# Reshaping a minibinder against a DUF1249 domain-containing protein

Target, a DUF1249 domain-containing protein from a Gammaproteobacteria bacterium: MKEYLKLKNLHSLFERNFFLLNSLVDDFDENKKKVFEIPIKDENKKVAISTTKLSNYTFDIELNININPVEENTTFKVRVYLEAKMAEVISLQSFHSNLIDIIPTIKKFGFQRDERTQWNKFLNEFLVFCTKEGLAESDNLPARFQ

Starting binder, 64 residues: SELEKLKAEFEYYHQEKLRQARKMFSDPDFDLDDPDDYKKYKDLALRNEKILQEIRDKIRKVKQ

Structure prediction before any mutation:
């Protein structure tokens, strides 16, 4: 029962992340790079999205965020399953201090022991943040609504 | 051209999709962890994807 409920909760998070990610991009297309900005500590930081096609219905998405220019980028590697309408994080590379800057709720909830659930919850919170605060000058995200 | 009109229409509805989601998430009473609120978001996302997919299909036809 506990393992079944844990898997069900994780799959719900995968579905939510799919819809959020699909909302930020206009197409999962490996020939298009998407770039937008997010405000961090009164500076605009770039988020770059690149896509790799694995099959007609499966894509890998890499989200790269340059929070601190002297450190390695924060990188989410996400696998997208179009038929299932699910997106799952397959790896997350980041210093913890950089995660705190892009995921406002980490200070409230902390770091959890289940890395798969934690990574996908971090992605969920990050995508909500991007939706609320994202700035774009191109055909990726709106720069302004006015 | 017809292609330029379709690309502009796509961009308009893509921006509208983002505006609607931003408005919903910025509401202090909205909680994505609440199943009823998630259903509202999911229904909105599916409706917008249907609109955008129809425009994508028209663009594909013009390019062929």
């Amino acid at each position: 029962m506990k393992e079944y409920l844990k898997l069900k909760n994780l799959h719900s998070l995968f579905e939510r992340n799919f819809f959020l990610l699909n909302s930020l991009v206009d197409d999962f297309d490996e020939n298009k790079k998407k770039v937008f900005e997010i405000p961090i500590k009164d500076e605009n930081k770039k988020v770059a999205i690149s896509t790799t096609k694995l099959s007609n219905y499966t894509f890998d998405i890499e989200l790269n965020i340059n929070i601190n220019p002297v450190e390695e980028n924060t990188t989410f590697k996400v696998r997208v399953y179009l038929e299932a309408k699910m997106a799952e994080v397959i790896s997350l590379q980041s210093f913890h201090s950089n995660l705190i800057d892009i995921i406002p709720t980490i200070k409230k909830f902390g770091f959890q022991r289940d890395e798969r659930t934690q990574w996908n919850k971090f992605l969920n919170e990050f995508l909500v943040f991007c939706t609320k605060e994202g700035l774009a000058e191109s055909d990726n995200l709106p720069a302004r609504f006015q | 051209s017809e292609l330029e009109k379709l690309k502009a229409e796509f961009e308009y509805y893509h921006q509208e999709k983002l505006r609607q989601a931003r408005k919903m998430f910025s509401d202090p009473d909205f909680d994505l962890d609440d199943p009823d609120d998630y259903k509202k978001y999911k229904d909105l996302a599916l409706r917008n994807e249907k609109i955008l997919q129809e425009i994508r299909d028209k663009i594909r036809k013009v390019k062929q």

The site is mostly helical. The target offers hydrophobic side chains at Phe18, Phe19, Leu20 and Val128, among polar and charged neighbours that include Ser12, Glu15, Arg16, Asn22, Ser23, Thr131, Lys132 and the loop residues Asp26 and Asp27. The binder meets this surface with two helices and their connecting loop.

All structures and binding outcomes here are computed, not measured. Each candidate is made from the best design so far, the incumbent, and compared with it.

## Gln15Met/Lys17Gln/Tyr41Glu

Gln15Met/Lys17Gln/Tyr41Glu greatly reduces predicted binding, and the complex cannot be modelled reliably. In the starting binder, Gln15 only grazes the target, Lys17 hydrogen-bonds to the backbone of target Asn22 and Ser23, and Tyr41 lies against target Phe19 and Leu20. Putting a carboxylate on that hydrophobic patch is a plausible cause, though the changes are not separated.

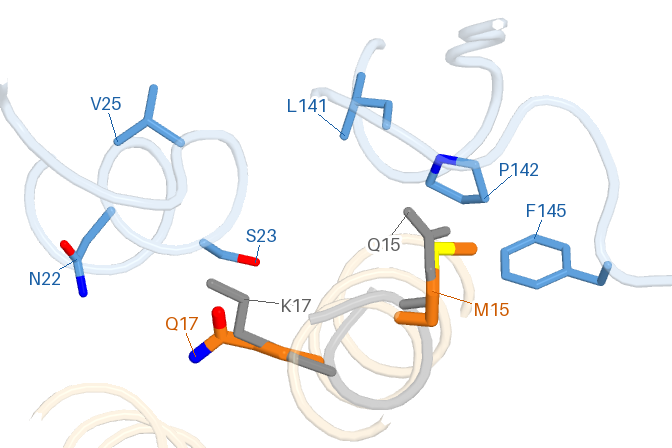
Lys17Gln and Gln15Met laid onto the earlier pose near target Asn22, Ser23 and Phe145, with old side chains gray, new ones orange and target residues blue. Dashes in these pictures mark polar contacts in a single prediction; the text follows the consensus of the predictions, so the two can differ.

## Arg22Glu

With Arg22Glu, predicted binding is sharply reduced. The binder's arginine, in the first helix, hydrogen-bonds to the backbone of target Thr131, Lys132 and Gly134. Glutamate instead touches target Pro142, and the binder shifts. Backbone carbonyl oxygens suit a hydrogen-bond donor and may repel a carboxylate.

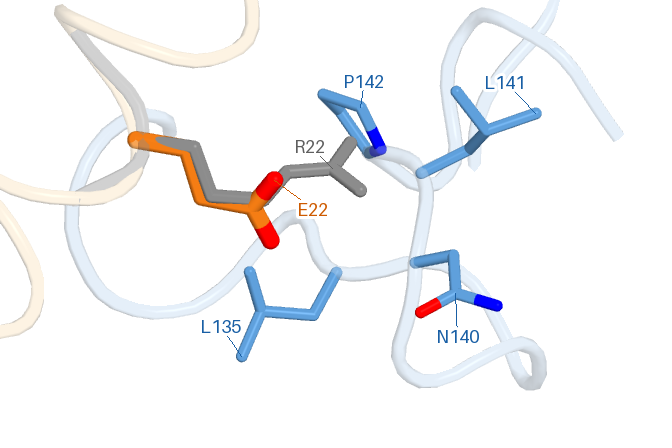
Arg22Glu near target Leu135 and Pro142, with the old binder laid onto the new pose.

## Glu49Met

Glu49Met improves predicted binding. Glutamate, in the binder's second helix, hydrogen-bonds to target Asn22. Methionine packs against that residue and also against target Phe18 and Phe19, so a flexible, nonpolar chain probably suits these rings better than a charge does. This candidate becomes the incumbent.

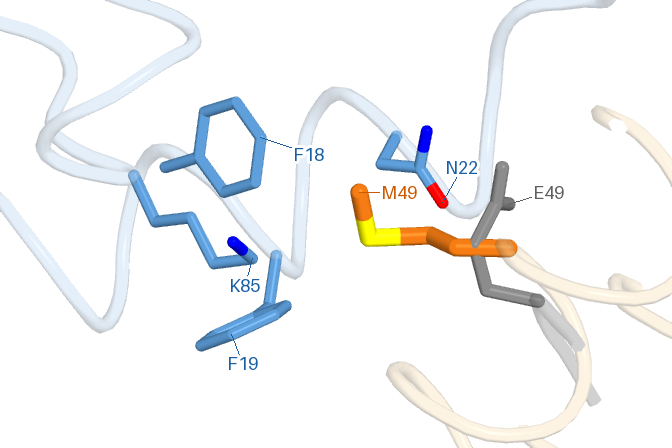
Glu49Met beside target Phe18, Phe19, Asn22 and Lys85.

## Arg22Trp/Tyr38Ser/Leu46Ile

Predicted binding is reduced by Arg22Trp/Tyr38Ser/Leu46Ile. Tryptophan stays against target Lys132 but lacks the arginine's bonds to Thr131 and Gly134. Serine gives up the tyrosine's hydrogen bond to target Glu15 and most of its contact with Arg16. Isoleucine keeps target Phe19 but loses Lys85. Any of these losses could contribute.

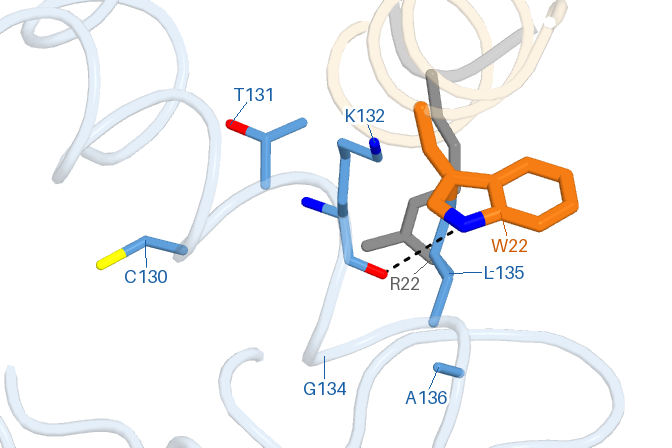
Arg22Trp beside target Thr131, Lys132, Gly134 and Leu135.

## Tyr41Ile

Tyr41Ile leaves predicted binding much reduced, with no dependable placement of the binder. The incumbent's tyrosine covers target Phe19 and Leu20 while hydrogen-bonding to their backbone and to Ser23. Isoleucine is hydrophobic too, but it is shorter and has no hydroxyl, which suggests that hydrophobicity alone is insufficient here.

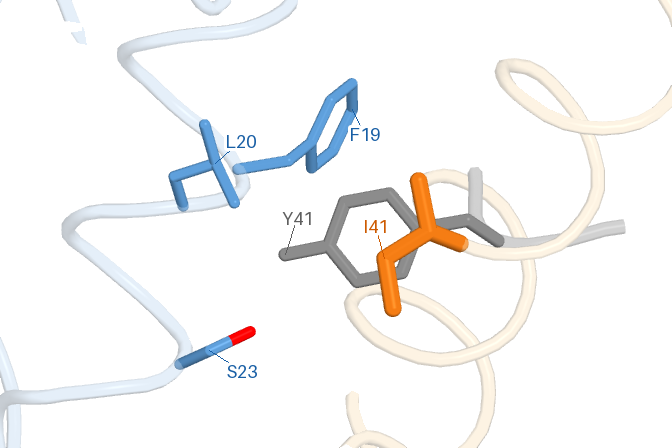
Tyr41Ile laid onto the earlier pose, with target Phe19, Leu20 and Ser23.

## Arg22Gly

After Arg22Gly, predicted binding is essentially unchanged, and the incumbent stays. Glycine only brushes target Thr131 and Lys132, so the arginine's hydrogen bonds appear dispensable. The earlier penalty for glutamate therefore probably reflects what it introduces more than what it removes.

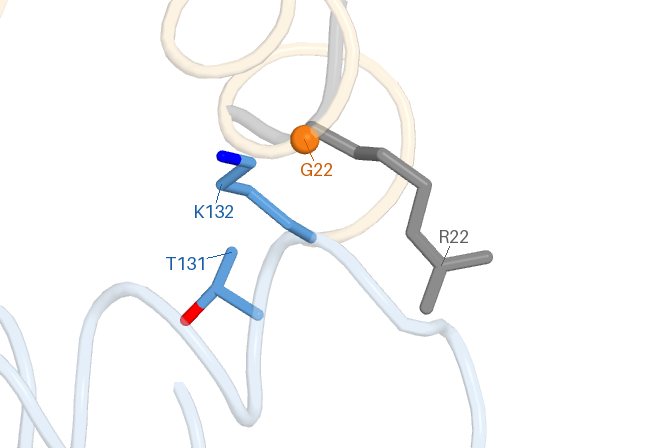
Arg22Gly near target Thr131 and Lys132, with the old binder laid onto the new pose.

## Phe10Tyr/Val62Ala

For Phe10Tyr/Val62Ala, predicted binding is improved. Tyrosine keeps the phenylalanine's packing against target Asp26 and adds a hydrogen bond to its backbone, while binder His14 gains one to target Arg144. Binder position 62 has no lasting target contact before or after. The new hydroxyl is the more obvious explanation, but it is not tested alone. Both changes pass into the new incumbent.

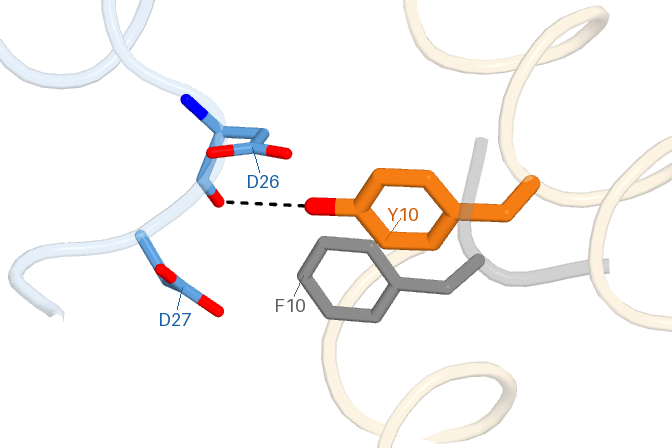
Phe10Tyr beside target Asp26 and Asp27.

## Tyr10Arg/Tyr41Ile/Met49Asn

Tyr10Arg/Tyr41Ile/Met49Asn brings a large reduction in predicted binding and yields no trustworthy pose. It replaces the binder side chains resting on target Asp26, Leu20 and the Phe18–Phe19 pair. Tyr41Ile is very damaging by itself, so little can be learned about the other two changes.

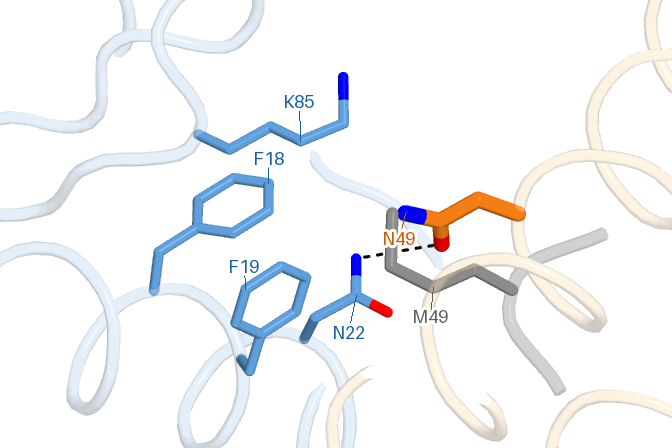
Met49Asn with target Phe18, Phe19, Asn22 and Lys85.

## Tyr10His/Met49Val

Predicted binding is strongly reduced with Tyr10His/Met49Val. Histidine still rests on target Asp26 but lacks the tyrosine's hydrogen bond. Valine loses the methionine's packing on target Phe18 and Phe19 and scarcely reaches Asn22. Both replacements may be too short, although their shares of the loss are unknown.

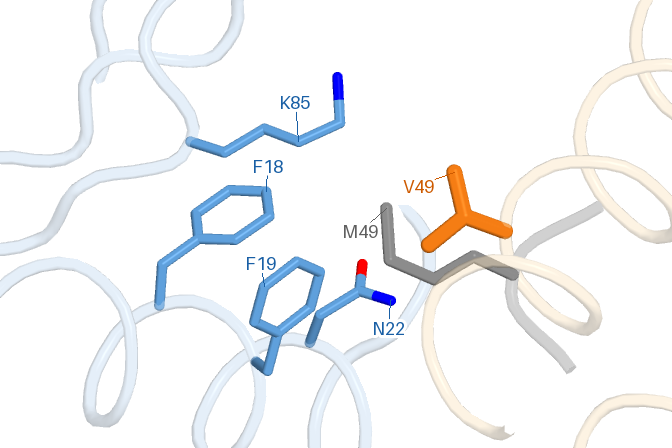
Met49Val near target Phe18, Phe19 and Asn22.

## Lys17Val/Ser26Gly

Lys17Val/Ser26Gly leaves predicted binding about the same, and neither change is kept. Valine gives up the lysine's hydrogen bonds to the backbone of target Asn22 and Ser23, while glycine loses a faint contact with target Lys132. Binder His14 now bonds to the backbone of target Ser23, which may compensate.

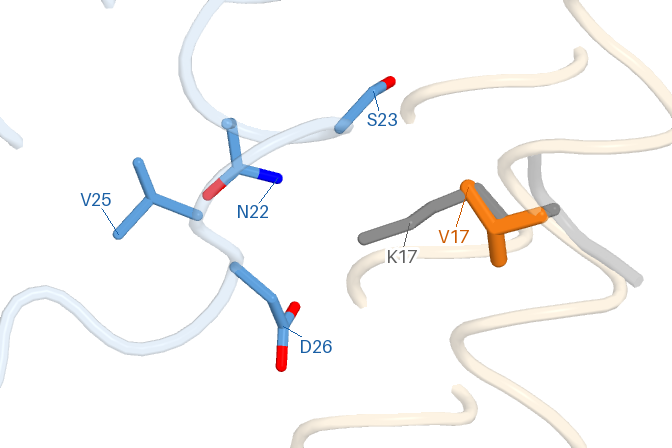
Lys17Val near target Asn22, Ser23, Val25 and Asp26.

## Phe25Tyr

Phe25Tyr reduces predicted binding by a wide margin. The binder's phenylalanine sits among target Leu20, Val128, Thr131 and Lys132. Tyrosine loses the Thr131 contact and gains no hydrogen bond, and binder Leu18 comes away from target Leu24. This largely nonpolar pocket probably has neither room nor a partner for a hydroxyl.

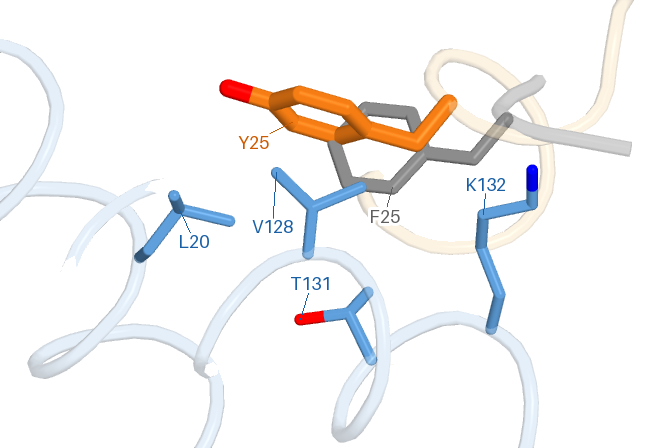
Phe25Tyr among target Leu20, Val128, Thr131 and Lys132.

## Gln15Val/Phe25Glu

With Gln15Val/Phe25Glu, predicted binding is again heavily reduced. Glutamate holds none of the phenylalanine's pocket contacts, and the binder moves. Valine loses only the glutamine's light touch on target Arg144. Replacing the ring with a charge is the likelier cause, since burying a carboxylate is costly.

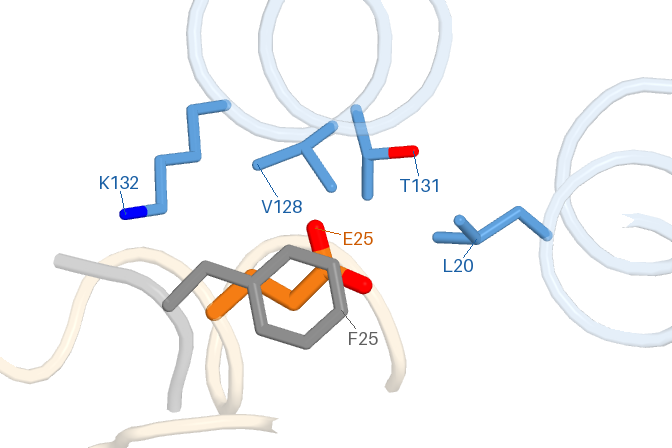
Phe25Glu with target Leu20, Val128, Thr131 and Lys132.

## Lys17Ala/Tyr38Asp/Asp43Glu

Improved predicted binding follows Lys17Ala/Tyr38Asp/Asp43Glu. Where the binder's tyrosine bonded to target Glu15 and leaned on Arg16, aspartate forms a salt bridge with Arg16 and a hydrogen bond to Ser12. Alanine drops the lysine's contacts, and binder position 43 remains out of steady contact.

The pose shifts, bringing binder Tyr41 against target Arg16 and breaking that arginine's salt bridge with binder Asp33. The new charge pairing is a reasonable explanation, but no change is isolated. All three are carried forward in the new incumbent.

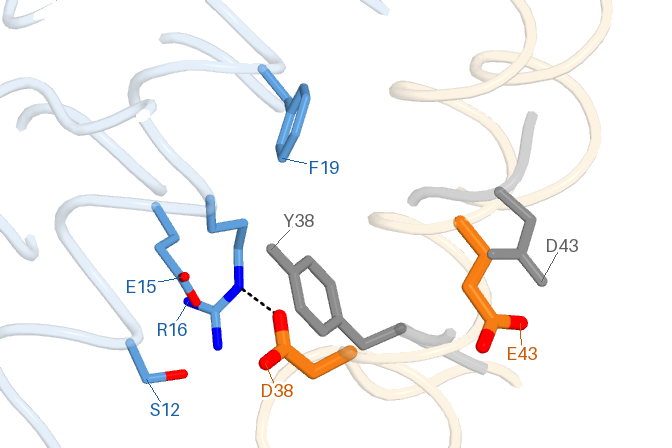
Tyr38Asp and Asp43Glu with target Ser12, Glu15, Arg16 and Phe19.

## Glu11Lys

Glu11Lys makes no appreciable difference to predicted binding, so the incumbent stands. The binder's glutamate rests against target Arg144, whereas lysine makes no persistent contact. Tolerance of a charge reversal suggests that this contact contributes little.

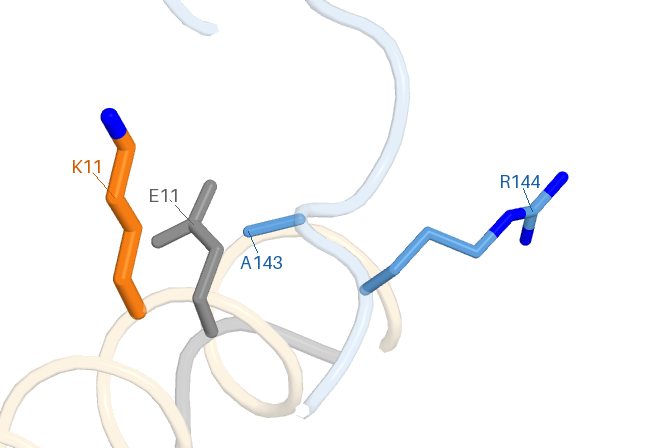
Glu11Lys near target Ala143 and Arg144.

## Phe25Tyr/Ala45Met

Predicted binding is far lower with Phe25Tyr/Ala45Met. Tyrosine again loses target Thr131. Methionine touches target Phe19, as alanine did, while binder Tyr41 loses its hydrogen bond to that residue's backbone. Crowding is possible, but Phe25Tyr could account for the result alone.

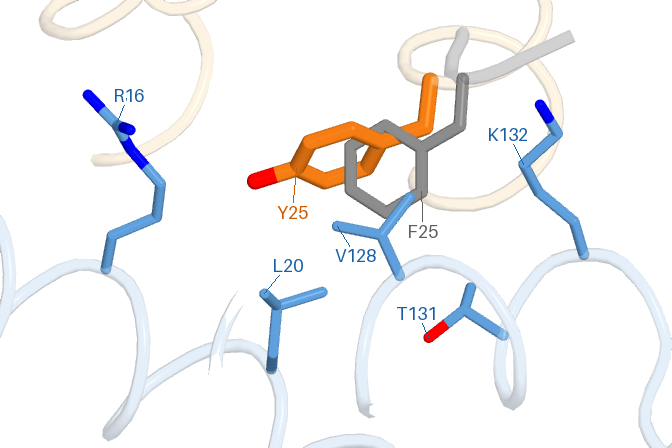
Phe25Tyr with target Arg16, Leu20, Val128, Thr131 and Lys132.

## Glu11Gln/Tyr41Lys

Glu11Gln/Tyr41Lys severely reduces predicted binding. Glutamine lets go of target Arg144, and lysine keeps none of the tyrosine's contacts with target Arg16, Phe19 and Leu20. The binder shifts, pulling its Phe25 away from target Val128, Thr131 and Lys132. Since binder position 11 tolerates even a charge reversal, losing Tyr41 is the probable cause.

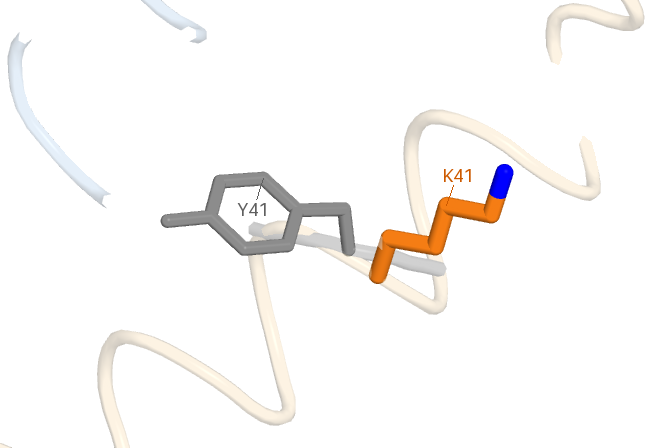
Tyr41Lys with the old binder laid onto the new pose and no target residue close enough to draw.

## Ala45Gly/Leu52Phe/Arg56Lys

For Ala45Gly/Leu52Phe/Arg56Lys, predicted binding is reduced. Glycine loses most of the alanine's contact with target Phe19 and may loosen the helix. Phenylalanine swaps the leucine's slight contact with target Asp26 for one with Asn22. Lysine keeps a salt bridge to target Asp27 but loses the arginine's bonds to Asp26. These effects cannot be separated.

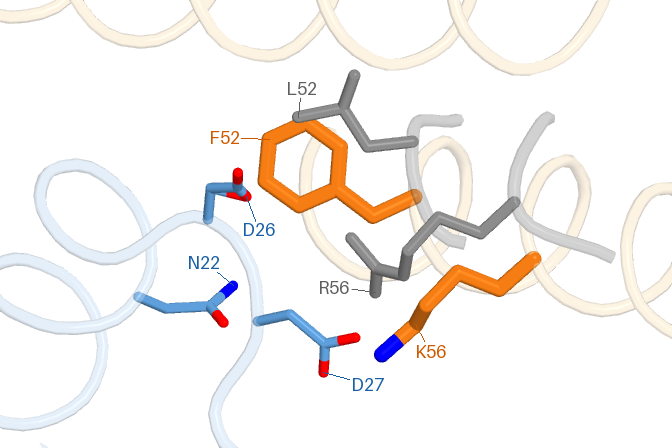
Arg56Lys and Leu52Phe near target Asn22, Asp26 and Asp27.

## The resulting design

The best design carries Phe10Tyr/Lys17Ala/Tyr38Asp/Asp43Glu/Glu49Met/Val62Ala. Its predicted binding is greatly improved over the start, and its interface is modelled with confidence.

Final sequence: SELEKLKAEYEYYHQEALRQARKMFSDPDFDLDDPDDDKKYKELALRNMKILQEIRDKIRKAKQ

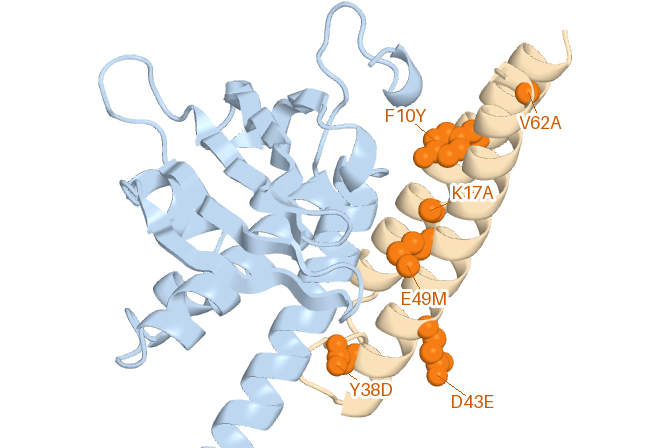
The whole final complex, with the target pale blue, the binder pale orange and side chains that differ from the start as orange spheres.

## What this target wants from a binder

The predictions favor a closely fitted hydrophobic centre. The clearest evidence supports binder Phe25 in the pocket by target Leu20 and Val128, Tyr41 pairing ring contact with backbone hydrogen bonds at target Phe19 and Leu20, and a long nonpolar Met49 against target Phe18 and Phe19. Binder Ala45 and Leu46 also cover target Phe19.

Around this centre, the models favor complementary polar groups: binder Tyr10 at target Asp26, Asp38 at target Ser12 and Arg16, and Arg56 at target Asp26 and Asp27. These preferences are less certain because they come from combined changes. Binder Lys42 also pairs with target Glu15, but is never varied.

Binder positions 11 and 17 appear permissive, and position 22 tolerates losing its side chain. The predictions argue against glutamate at binder position 22, a hydroxyl or charge at 25, shortening Met49, and exchanging Tyr41 for an aliphatic or charged residue.